Tuning a 66-residue minibinder against a bacterial RimI-like acetylase

The starting design is a small helical protein that uses its second and third helices to sit on a helical patch of the target, a bacterial enzyme resembling the ribosomal protein S18 acetylase RimI. Every structure and binding effect described here is computed, not measured, and may be mistaken.

Target sequence: MIKIVKATIKNLFEVAPLFDQYRVFYKQESDIEGARMFLTERLNKNESIIFLAYYQNKPAGFVQLYPMFSSVSMQHSYVLNDLFVEEVFRNKQIGGALLGKAKEFCLANRAKGLALETDVDNPAQKLYEKLNWVKDVDCFHYFWTAK

Starting binder: SMTLEEYYESFARAVEEYLRSGRAEANSREQFEEFLKFLKFLFDSGISDEDIIETMESFLDYLKNQ

Predicted complex (target, then binder):
């Protein structure tokens, strides 16, 4: 029994602990207040879209999309930047349900598509490919640090 | 309709009554204290009264249904 909602400010006290766990999984220090502030600012400025999944009425996972644009095609698109399911709720199809909700959102908003980046050794690559994501082999990713 | 201050006082009373009831989880007072920090952040950030009220209502539901 999975329920997914589009999160608003009222849901952020439930999303923030999941976001904090997500950050800790990526070797950051826990910072619940920082998570609440960051997520509130993203939603308040319409800079992200968050879907929150409940399993049996308990917050279980989330996905966060960032808006993007394609200049060449003159279309909106989205980046699936965060996907997290709490460990105790894994293997209950919640990740797949969240990915499906993100795709539905993109279709409903007539977006070009939904991009993601993942570590080269992340086993989730097999899931993305199974779900018809296409690996981009034609581009280099460059990053410049502003310091 | 009620002012934000009246909503807050009603909300805080409902949470305190629940915390004293003996039905609250052991960490519920800690959760409430953390929630109040979040609520203050929302207020200081200029979030609308409606969103603040809905957030208080959502927390009370969360607390009672955990």
């Amino acid at each position: 029994m999975i329920k997914i909602v589009k999160a608003t400010i009222k849901n952020l006290f439930e999303v923030a602990p999941l976001f904090d766990q997500y950050r800790v999984f990526y070797k950051q220090e826990s910072d619940i207040e920082g998570a609440r502030m960051f997520l509130t600012e993203r939603l308040n400025k319409n800079e992200s879209i968050i879907f929150l999944a409940y399993y049996q009425n308990k917050p279980a996972g989330f996905v966060q999309l960032y808006p993007m644009f394609s200049s060449v095609s003159m279309q909106h698109s989205y980046v699936l930047n965060d996907l997290f399911v709490e460990e105790v709720f894994r293997n209950k199809q919640i990740g797949g349900a969240l990915l499906g909700k993100a795709k539905e959102f993109c279709l409903a908003n007539r977006a070009k598509g939904l991009a993601l980046e993942t570590d080269v050794d992340n086993p989730a690559q097999k899931l993305y490919e199974k779900l018809n994501w296409v690996k981009d082999v034609d581009c280099f990713h460059y990053f410049w640090t502003a310091k | 309709s009620m002012t934000l201050e009246e909503y807050y006082e009603s909300f805080a009373r409902a949470v305190e009554e629940y915390l004293r009831s003996g039905r609250a989880e052991a960490n519920s007072r800690e959760q409430f204290e953390e929630f109040l920090k979040f609520l203050k952040f929302l207020f200081d950030s200029g979030i609308s009264d409606e969103d603040i009220i809905e957030t208080m209502e959502s927390f009370l539901d969360y607390l009672k249904n955990q």

On the binder's helix 2, Glu34 makes a salt bridge and a backbone hydrogen bond with target Arg36, and Phe38 lies against that same arginine. Phe35 meets target Phe13, Phe41 covers target Met37 and Thr40, and Leu42 rests on target Ile9. On helix 3, Glu54, Thr55 and Ser58 gather around target Lys10, while Phe59 and Tyr62 contact target Phe13, with Tyr62 also reaching target Glu14.

Each variant is made from the running best and compared with it. Changes always refer to the binder, and the target's residues are labelled as such.

1. Let's talk about F38K. Phe38, on helix 2, lies against target Arg36. The change is predicted to hurt binding, and the model no longer settles on a reliable pose. An aromatic ring can rest comfortably along an arginine side chain, whereas lysine probably gives up that surface and puts two positive charges close together. The starting design remains the running best.

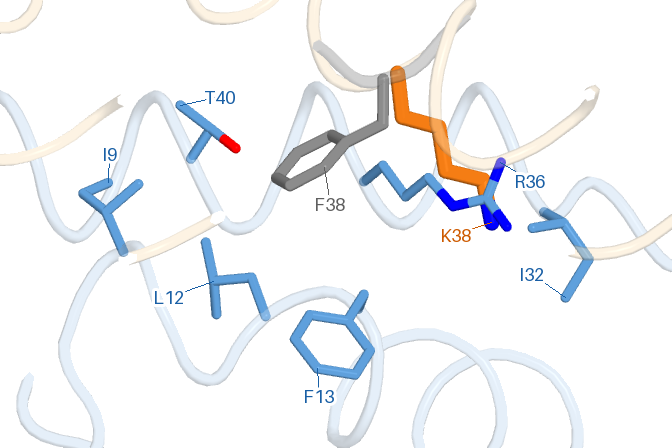
F38K overlaid on the earlier design's pose near target Ile9, Leu12, Phe13, Ile32, Arg36 and Thr40, with the old side chain gray, the new one orange and target residues blue. Here and below, any dashes link polar atoms that lie close in one sampled model; the text goes by what most predictions agree on, which may be fewer bonds.

2. Variant F38P+S58D replaces the ring against target Arg36 and the helix 3 serine against target Lys10. Modelled against the target, it shows a loss in affinity. Its placement is uncertain, so there are no new contacts to read. Proline lacks the backbone NH that a helix needs and could distort helix 2, but the effect of the aspartate cannot be separated out. Neither change is kept.

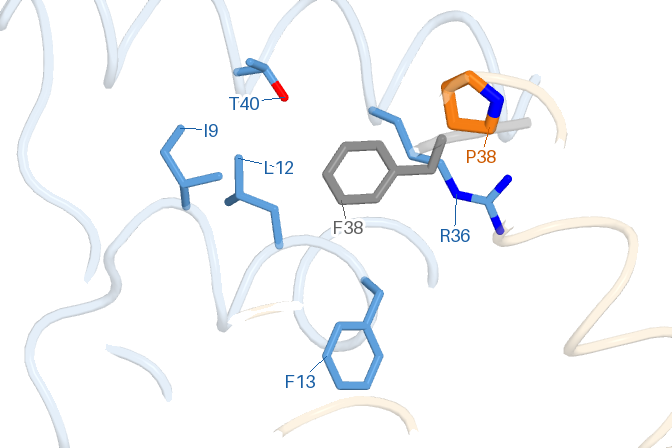
F38P overlaid on the earlier design's pose, with target Ile9, Leu12, Phe13, Arg36 and Thr40.

3. D51E lengthens an acidic side chain on helix 3, where Asp51 has no consistent contact with the target. The variant's predicted grip is much tighter than before. Glu51 only grazes target Ile9, which hardly explains a gain this large. The extra methylene may give useful reach, and glutamate generally suits helices better than aspartate, but both are guesses. This becomes the running best.

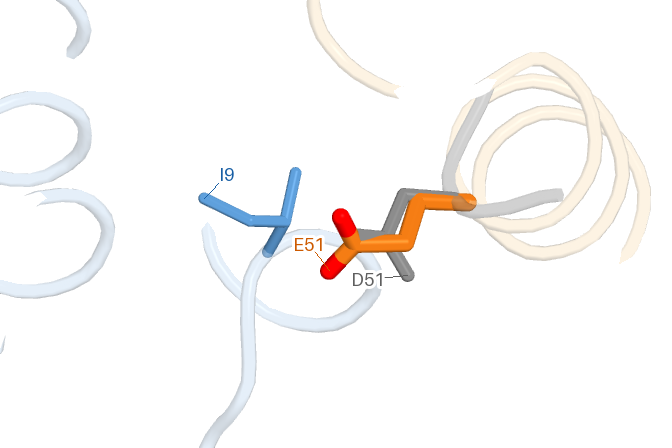
D51E beside target Ile9.

4. F32W+E51D enlarges Phe32, a helix 2 residue with no lasting target contact, and shortens Glu51, which grazes target Ile9. The predicted consequence is greatly weakened binding. Trp32 stays off the target, Asp51 still brushes target Ile9, and Glu34 even regains its backbone hydrogen bond to target Arg36, so the contacts do not account for the loss. Undoing D51E is the natural suspect, though the tryptophan may contribute. The running best keeps Phe32 and Glu51.

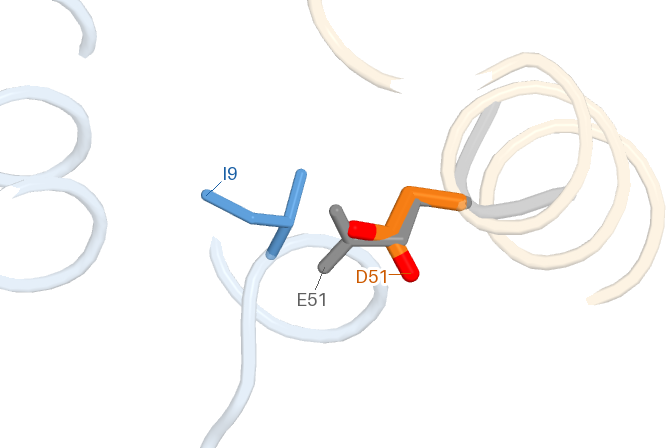
E51D beside target Ile9.

5. Let's talk about F38V+Y62W. Phe38 lies against target Arg36, and Tyr62, on helix 3, contacts target Phe13 and Glu14. The pair is expected to hurt binding badly, and no dependable pose emerges. Valine is short and a poor helix former, so it may fail to fill the space left by the ring. Tryptophan could also be too bulky at 62, and this variant cannot tell the two effects apart. Both are dropped.

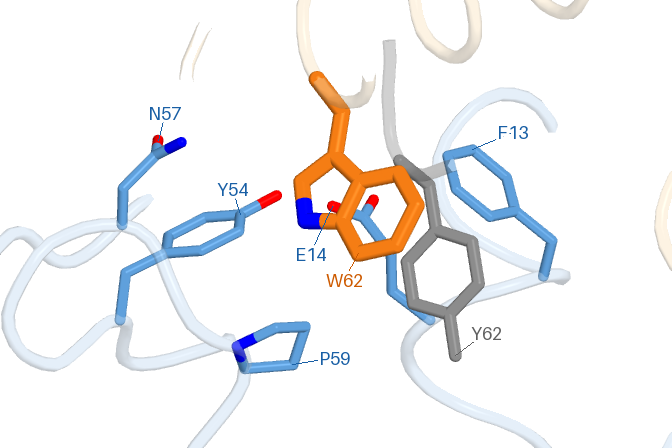
Y62W with target Phe13, Glu14, Tyr54, Asn57 and Pro59.

6. Variant F41Y+T55A adds a hydroxyl to the ring covering target Met37 and Thr40, and trims the threonine that leans on target Lys10. The computed result is a gain in affinity. Tyr41 keeps both of the ring's contacts, while Ala55 now only skims the lysine. With no added contact to point to, the reason is unclear. Alanine may steady helix 3, or tyrosine may suit a partly polar surface. Both changes enter the running best, with the credit undivided.

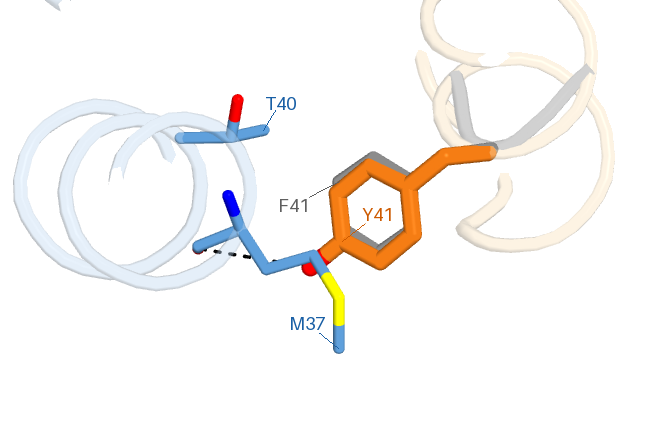
F41Y with target Met37 and Thr40.

7. Y8E swaps an aromatic ring for an acid on helix 1, where Tyr8 makes no regular contact with the target. This variant's modelled grip is looser than before. Glu8 does not engage the target either, so the interface offers no explanation. The tyrosine may help hold the binder's own helices together. It stays in the running best.

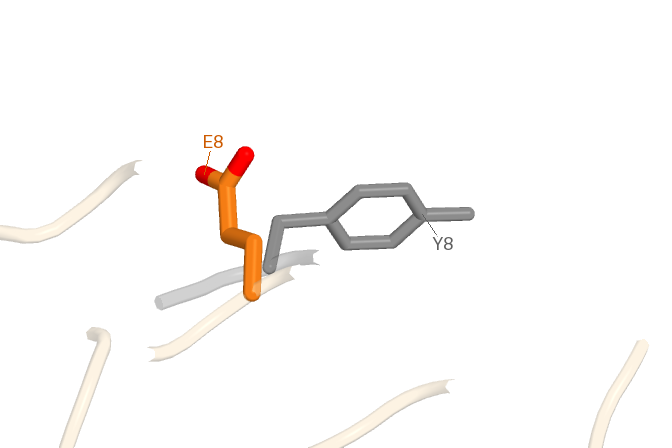
Y8E, with no target residue near enough to be drawn.

8. Y41F+E51D removes the hydroxyl from the ring over target Met37 and Thr40, and shortens the glutamate that grazes target Ile9. The expected consequence is sharply weakened binding. Phe41 and Asp51 touch the same target residues as their predecessors, so again the contacts say little. Both variants carrying E51D suffer large predicted losses, which agrees with the gain from D51E alone and leaves the hydroxyl's value unresolved. Tyr41 and Glu51 stay.

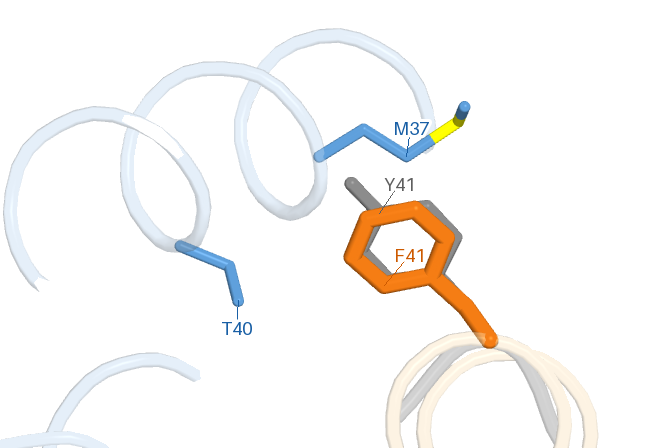
Y41F with target Met37 and Thr40.

9. Let's talk about E25A. Glu25 sits in a loop and has no stable contact with the target. The change is predicted to leave binding about the same. Ala25 is likewise out of contact, which suggests that this charge matters little to the interface. The running best is unchanged.

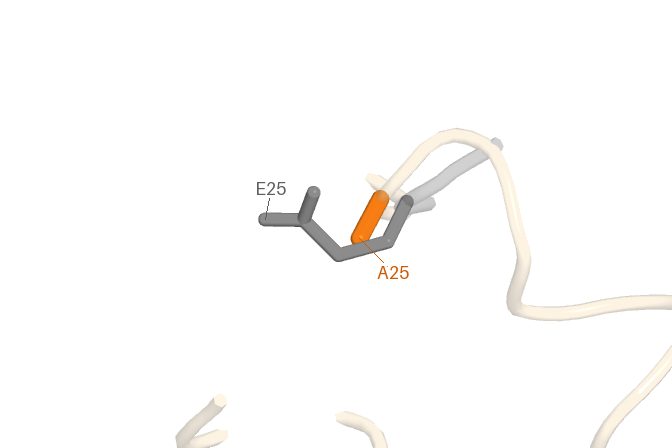
E25A, with no target residue close enough to show.

10. Variant Y62M+L63I alters two neighbours on helix 3. Tyr62 contacts target Phe13 and Glu14, while Leu63 has no consistent partner on the target. The prediction is a gain in affinity. Met62 keeps both contacts, Ile63 stays off the target, and Glu34 now also rests against target Phe13. A flexible methionine may let the binder settle more closely around that ring, though Ile63 could be helping through the binder's own packing. Both are carried into the running best.

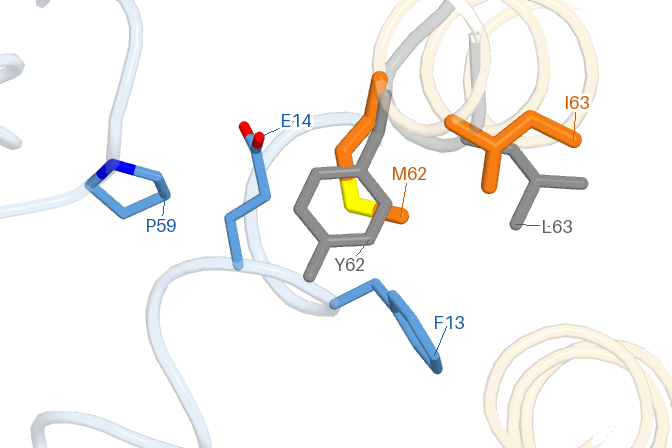
Y62M+L63I with target Phe13, Glu14 and Pro59.

11. L42P+F59L changes one hydrophobic contact on each binding helix: Leu42 rests on target Ile9, and Phe59 on target Phe13. The variant's predicted grip is far looser than before, and the model cannot place it with confidence. Proline probably disrupts helix 2, while leucine at 59 gives up a contact between aromatic rings. Either could be responsible, and neither is kept.

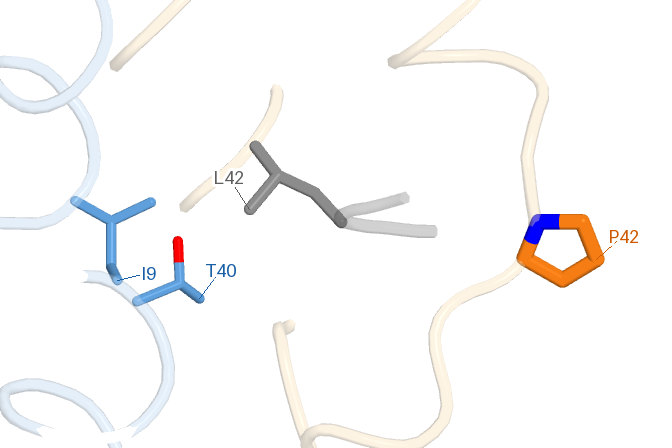
L42P overlaid on the earlier design's pose, with target Ile9 and Thr40.

12. E9R+S45K introduces positive charges at Glu9 on helix 1 and Ser45 on helix 2, neither of which has a lasting target contact. The computed consequence is essentially preserved binding. Arg9 stays off the target, but Lys45 forms a salt bridge with target Glu41. An exposed ion pair often gains little, because both partners are already well served by water, and that may be the case here. The running best stays as it is.

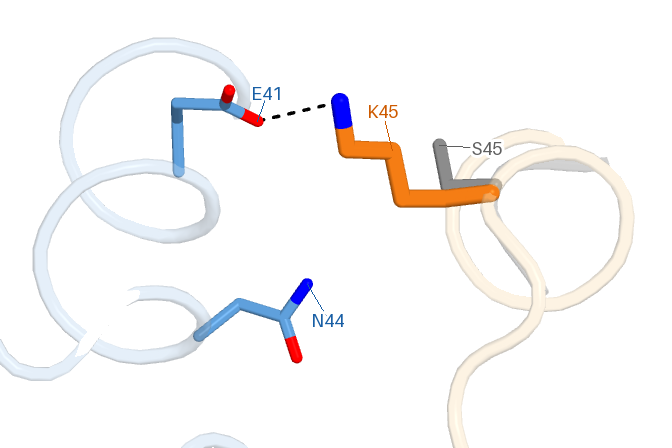
S45K with target Glu41 and Asn44.

13. Let's talk about I52L. Ile52 is on helix 3 and has no regular contact with the target. The swap makes no real difference to predicted binding. Leu52 does not engage the target either, but Phe38 picks up target Leu12, while the binder's loop residue Ile47 loses target Asn44. This looks like a small repacking that trades one contact for another. Ile52 is retained.

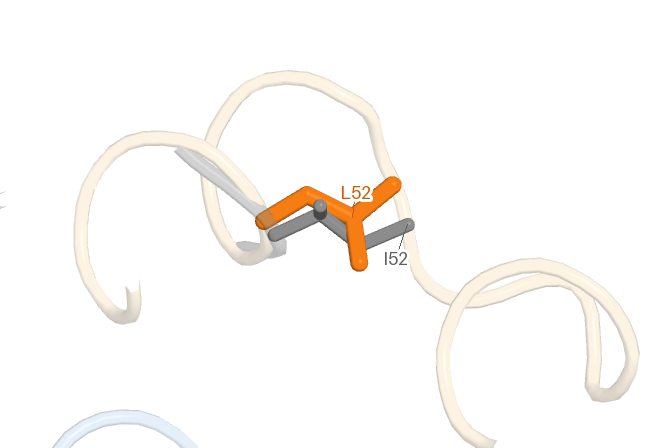
I52L, with no target residue within drawing range.

14. Variant L42Y puts an aromatic ring where Leu42 rests on target Ile9. Modelled against the target, it shows a large loss in affinity. Tyr42 contacts target Ile9 and Thr40 and hydrogen-bonds to the backbone of that isoleucine. Phe38 also gains target Leu12 and Ala16, and Ile47 gains target Ile9. However, Glu34 comes away from target Phe13, and Met62 from target Glu14. The larger side chain plausibly shifts the binder into a poorer fit despite the added contacts. Leu42 stays.

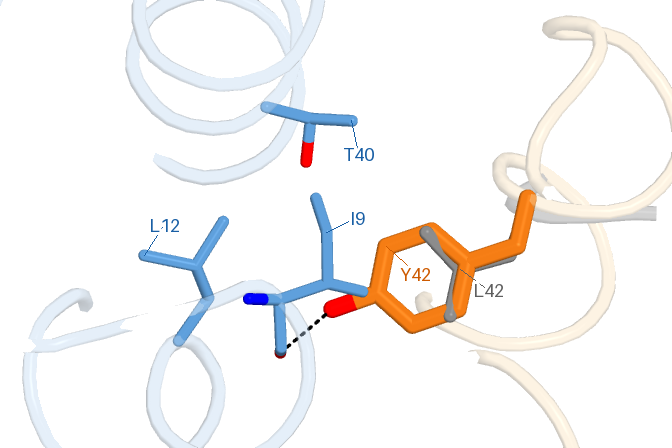
L42Y with target Ile9, Leu12 and Thr40.

15. E9R+I52L combines changes on helices 1 and 3, at positions where neither old residue holds a target contact. The variant's expected grip is no tighter or looser than before. Both new side chains remain off the target. Phe38 gains target Leu12 and Leu42 gains target Thr40, while Ile47 loses target Asn44. As with I52L alone, these shifts seem to amount to little, and the pair is not adopted.

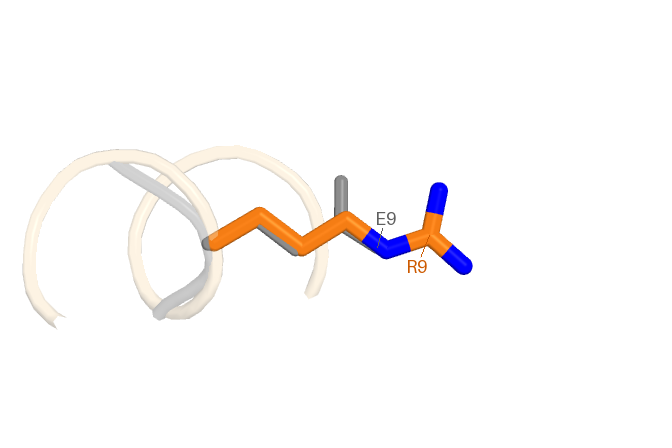
E9R, with no target residue near enough to appear.

16. E34D+F38V shortens two helix 2 residues that both contact target Phe13 and Arg36. Glu34 forms the salt bridge to that arginine, and it also sits near the like charge of target Glu33. The predicted consequence is severely weakened binding, with no trustworthy pose. Aspartate may fall short of the arginine, and valine removes the ring beside it. The blame cannot be divided, although every variant that replaces Phe38 loses a reliable pose. Both original residues stay.

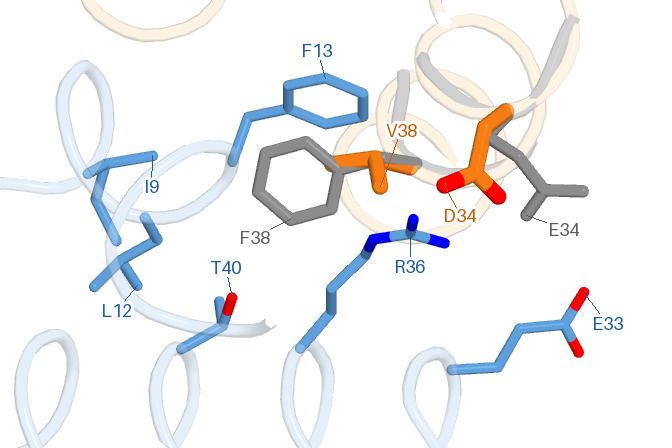
E34D+F38V overlaid on the earlier design's pose, with target Ile9, Leu12, Phe13, Glu33, Arg36 and Thr40.

17. Let's talk about S45K by itself. Ser45, on helix 2, makes no stable contact with the target. The change is predicted to leave binding much as it is. Lys45 again pairs with target Glu41, and with E9R absent, this supports the idea that the bridge brings little net benefit. The running best keeps Ser45.

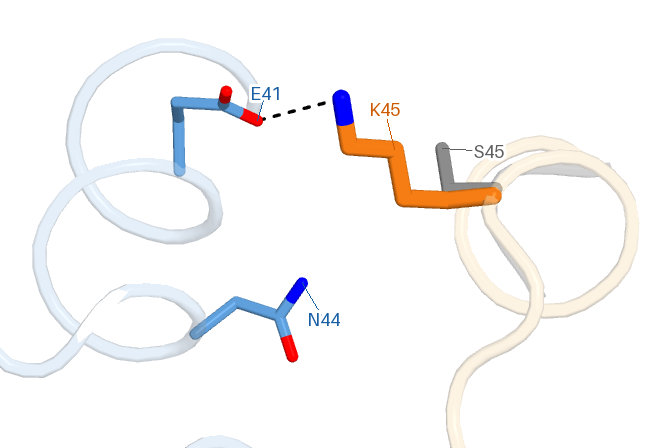
S45K alone, with target Glu41 and Asn44.

The overall best is the design from variant 10, which carries F41Y+D51E+T55A+Y62M+L63I. It is predicted to bind far better than the starting design, and its interface is modelled with confidence.

Final binder: SMTLEEYYESFARAVEEYLRSGRAEANSREQFEEFLKFLKYLFDSGISDEEIIEAMESFLDMIKNQ

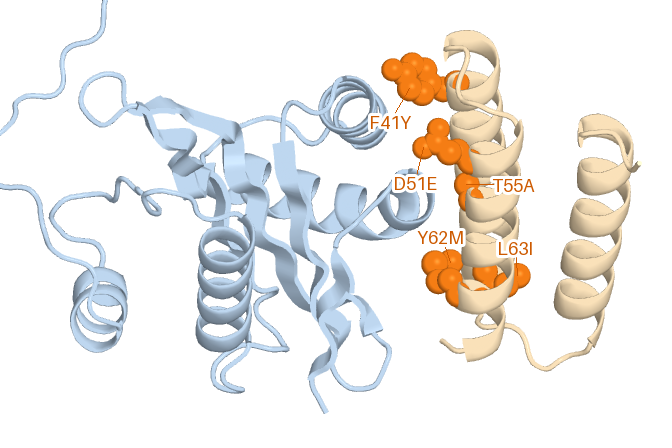
The whole final complex, with the target pale blue, the binder pale orange and the side chains that differ from the start as orange spheres.

So what does this target want? The predictions favor a largely hydrophobic face built around target Phe13, which is met by the binder's Glu34, Phe35, Phe38, Phe59 and Met62. The case is strongest for a ring at 38, which also lies against target Arg36. Position 42 appears to need a moderate, helix-friendly aliphatic side chain such as leucine against target Ile9. An aromatic residue at 41 covers target Met37 and Thr40, and methionine at 62 reaches target Glu14. Tyr41 arrives together with Ala55, and Met62 with Ile63, so those preferences hold only as pairs.

Among the polar positions, the clearest predicted preference is glutamate over aspartate at 51, even though it hardly touches the target. The favored design also pairs Glu34 with target Arg36 and Lys37 with target Glu33. Glu54 and Ser58 rest on target Lys10, with the serine hydrogen-bonding to its backbone, and Ile47 lies against target Asn44. Most of these supporting contacts are not tested individually.

The predictions argue against lysine at 38, tyrosine at 42 and glutamate in place of Tyr8, and less directly against valine at 38 or proline within helix 2. The changes tried at 9, 25, 45 and 52 are about neutral. An extra salt bridge or hydrogen bond does not by itself improve predicted binding here, so the favored approach is to preserve the fit around target Ile9, Phe13 and Arg36.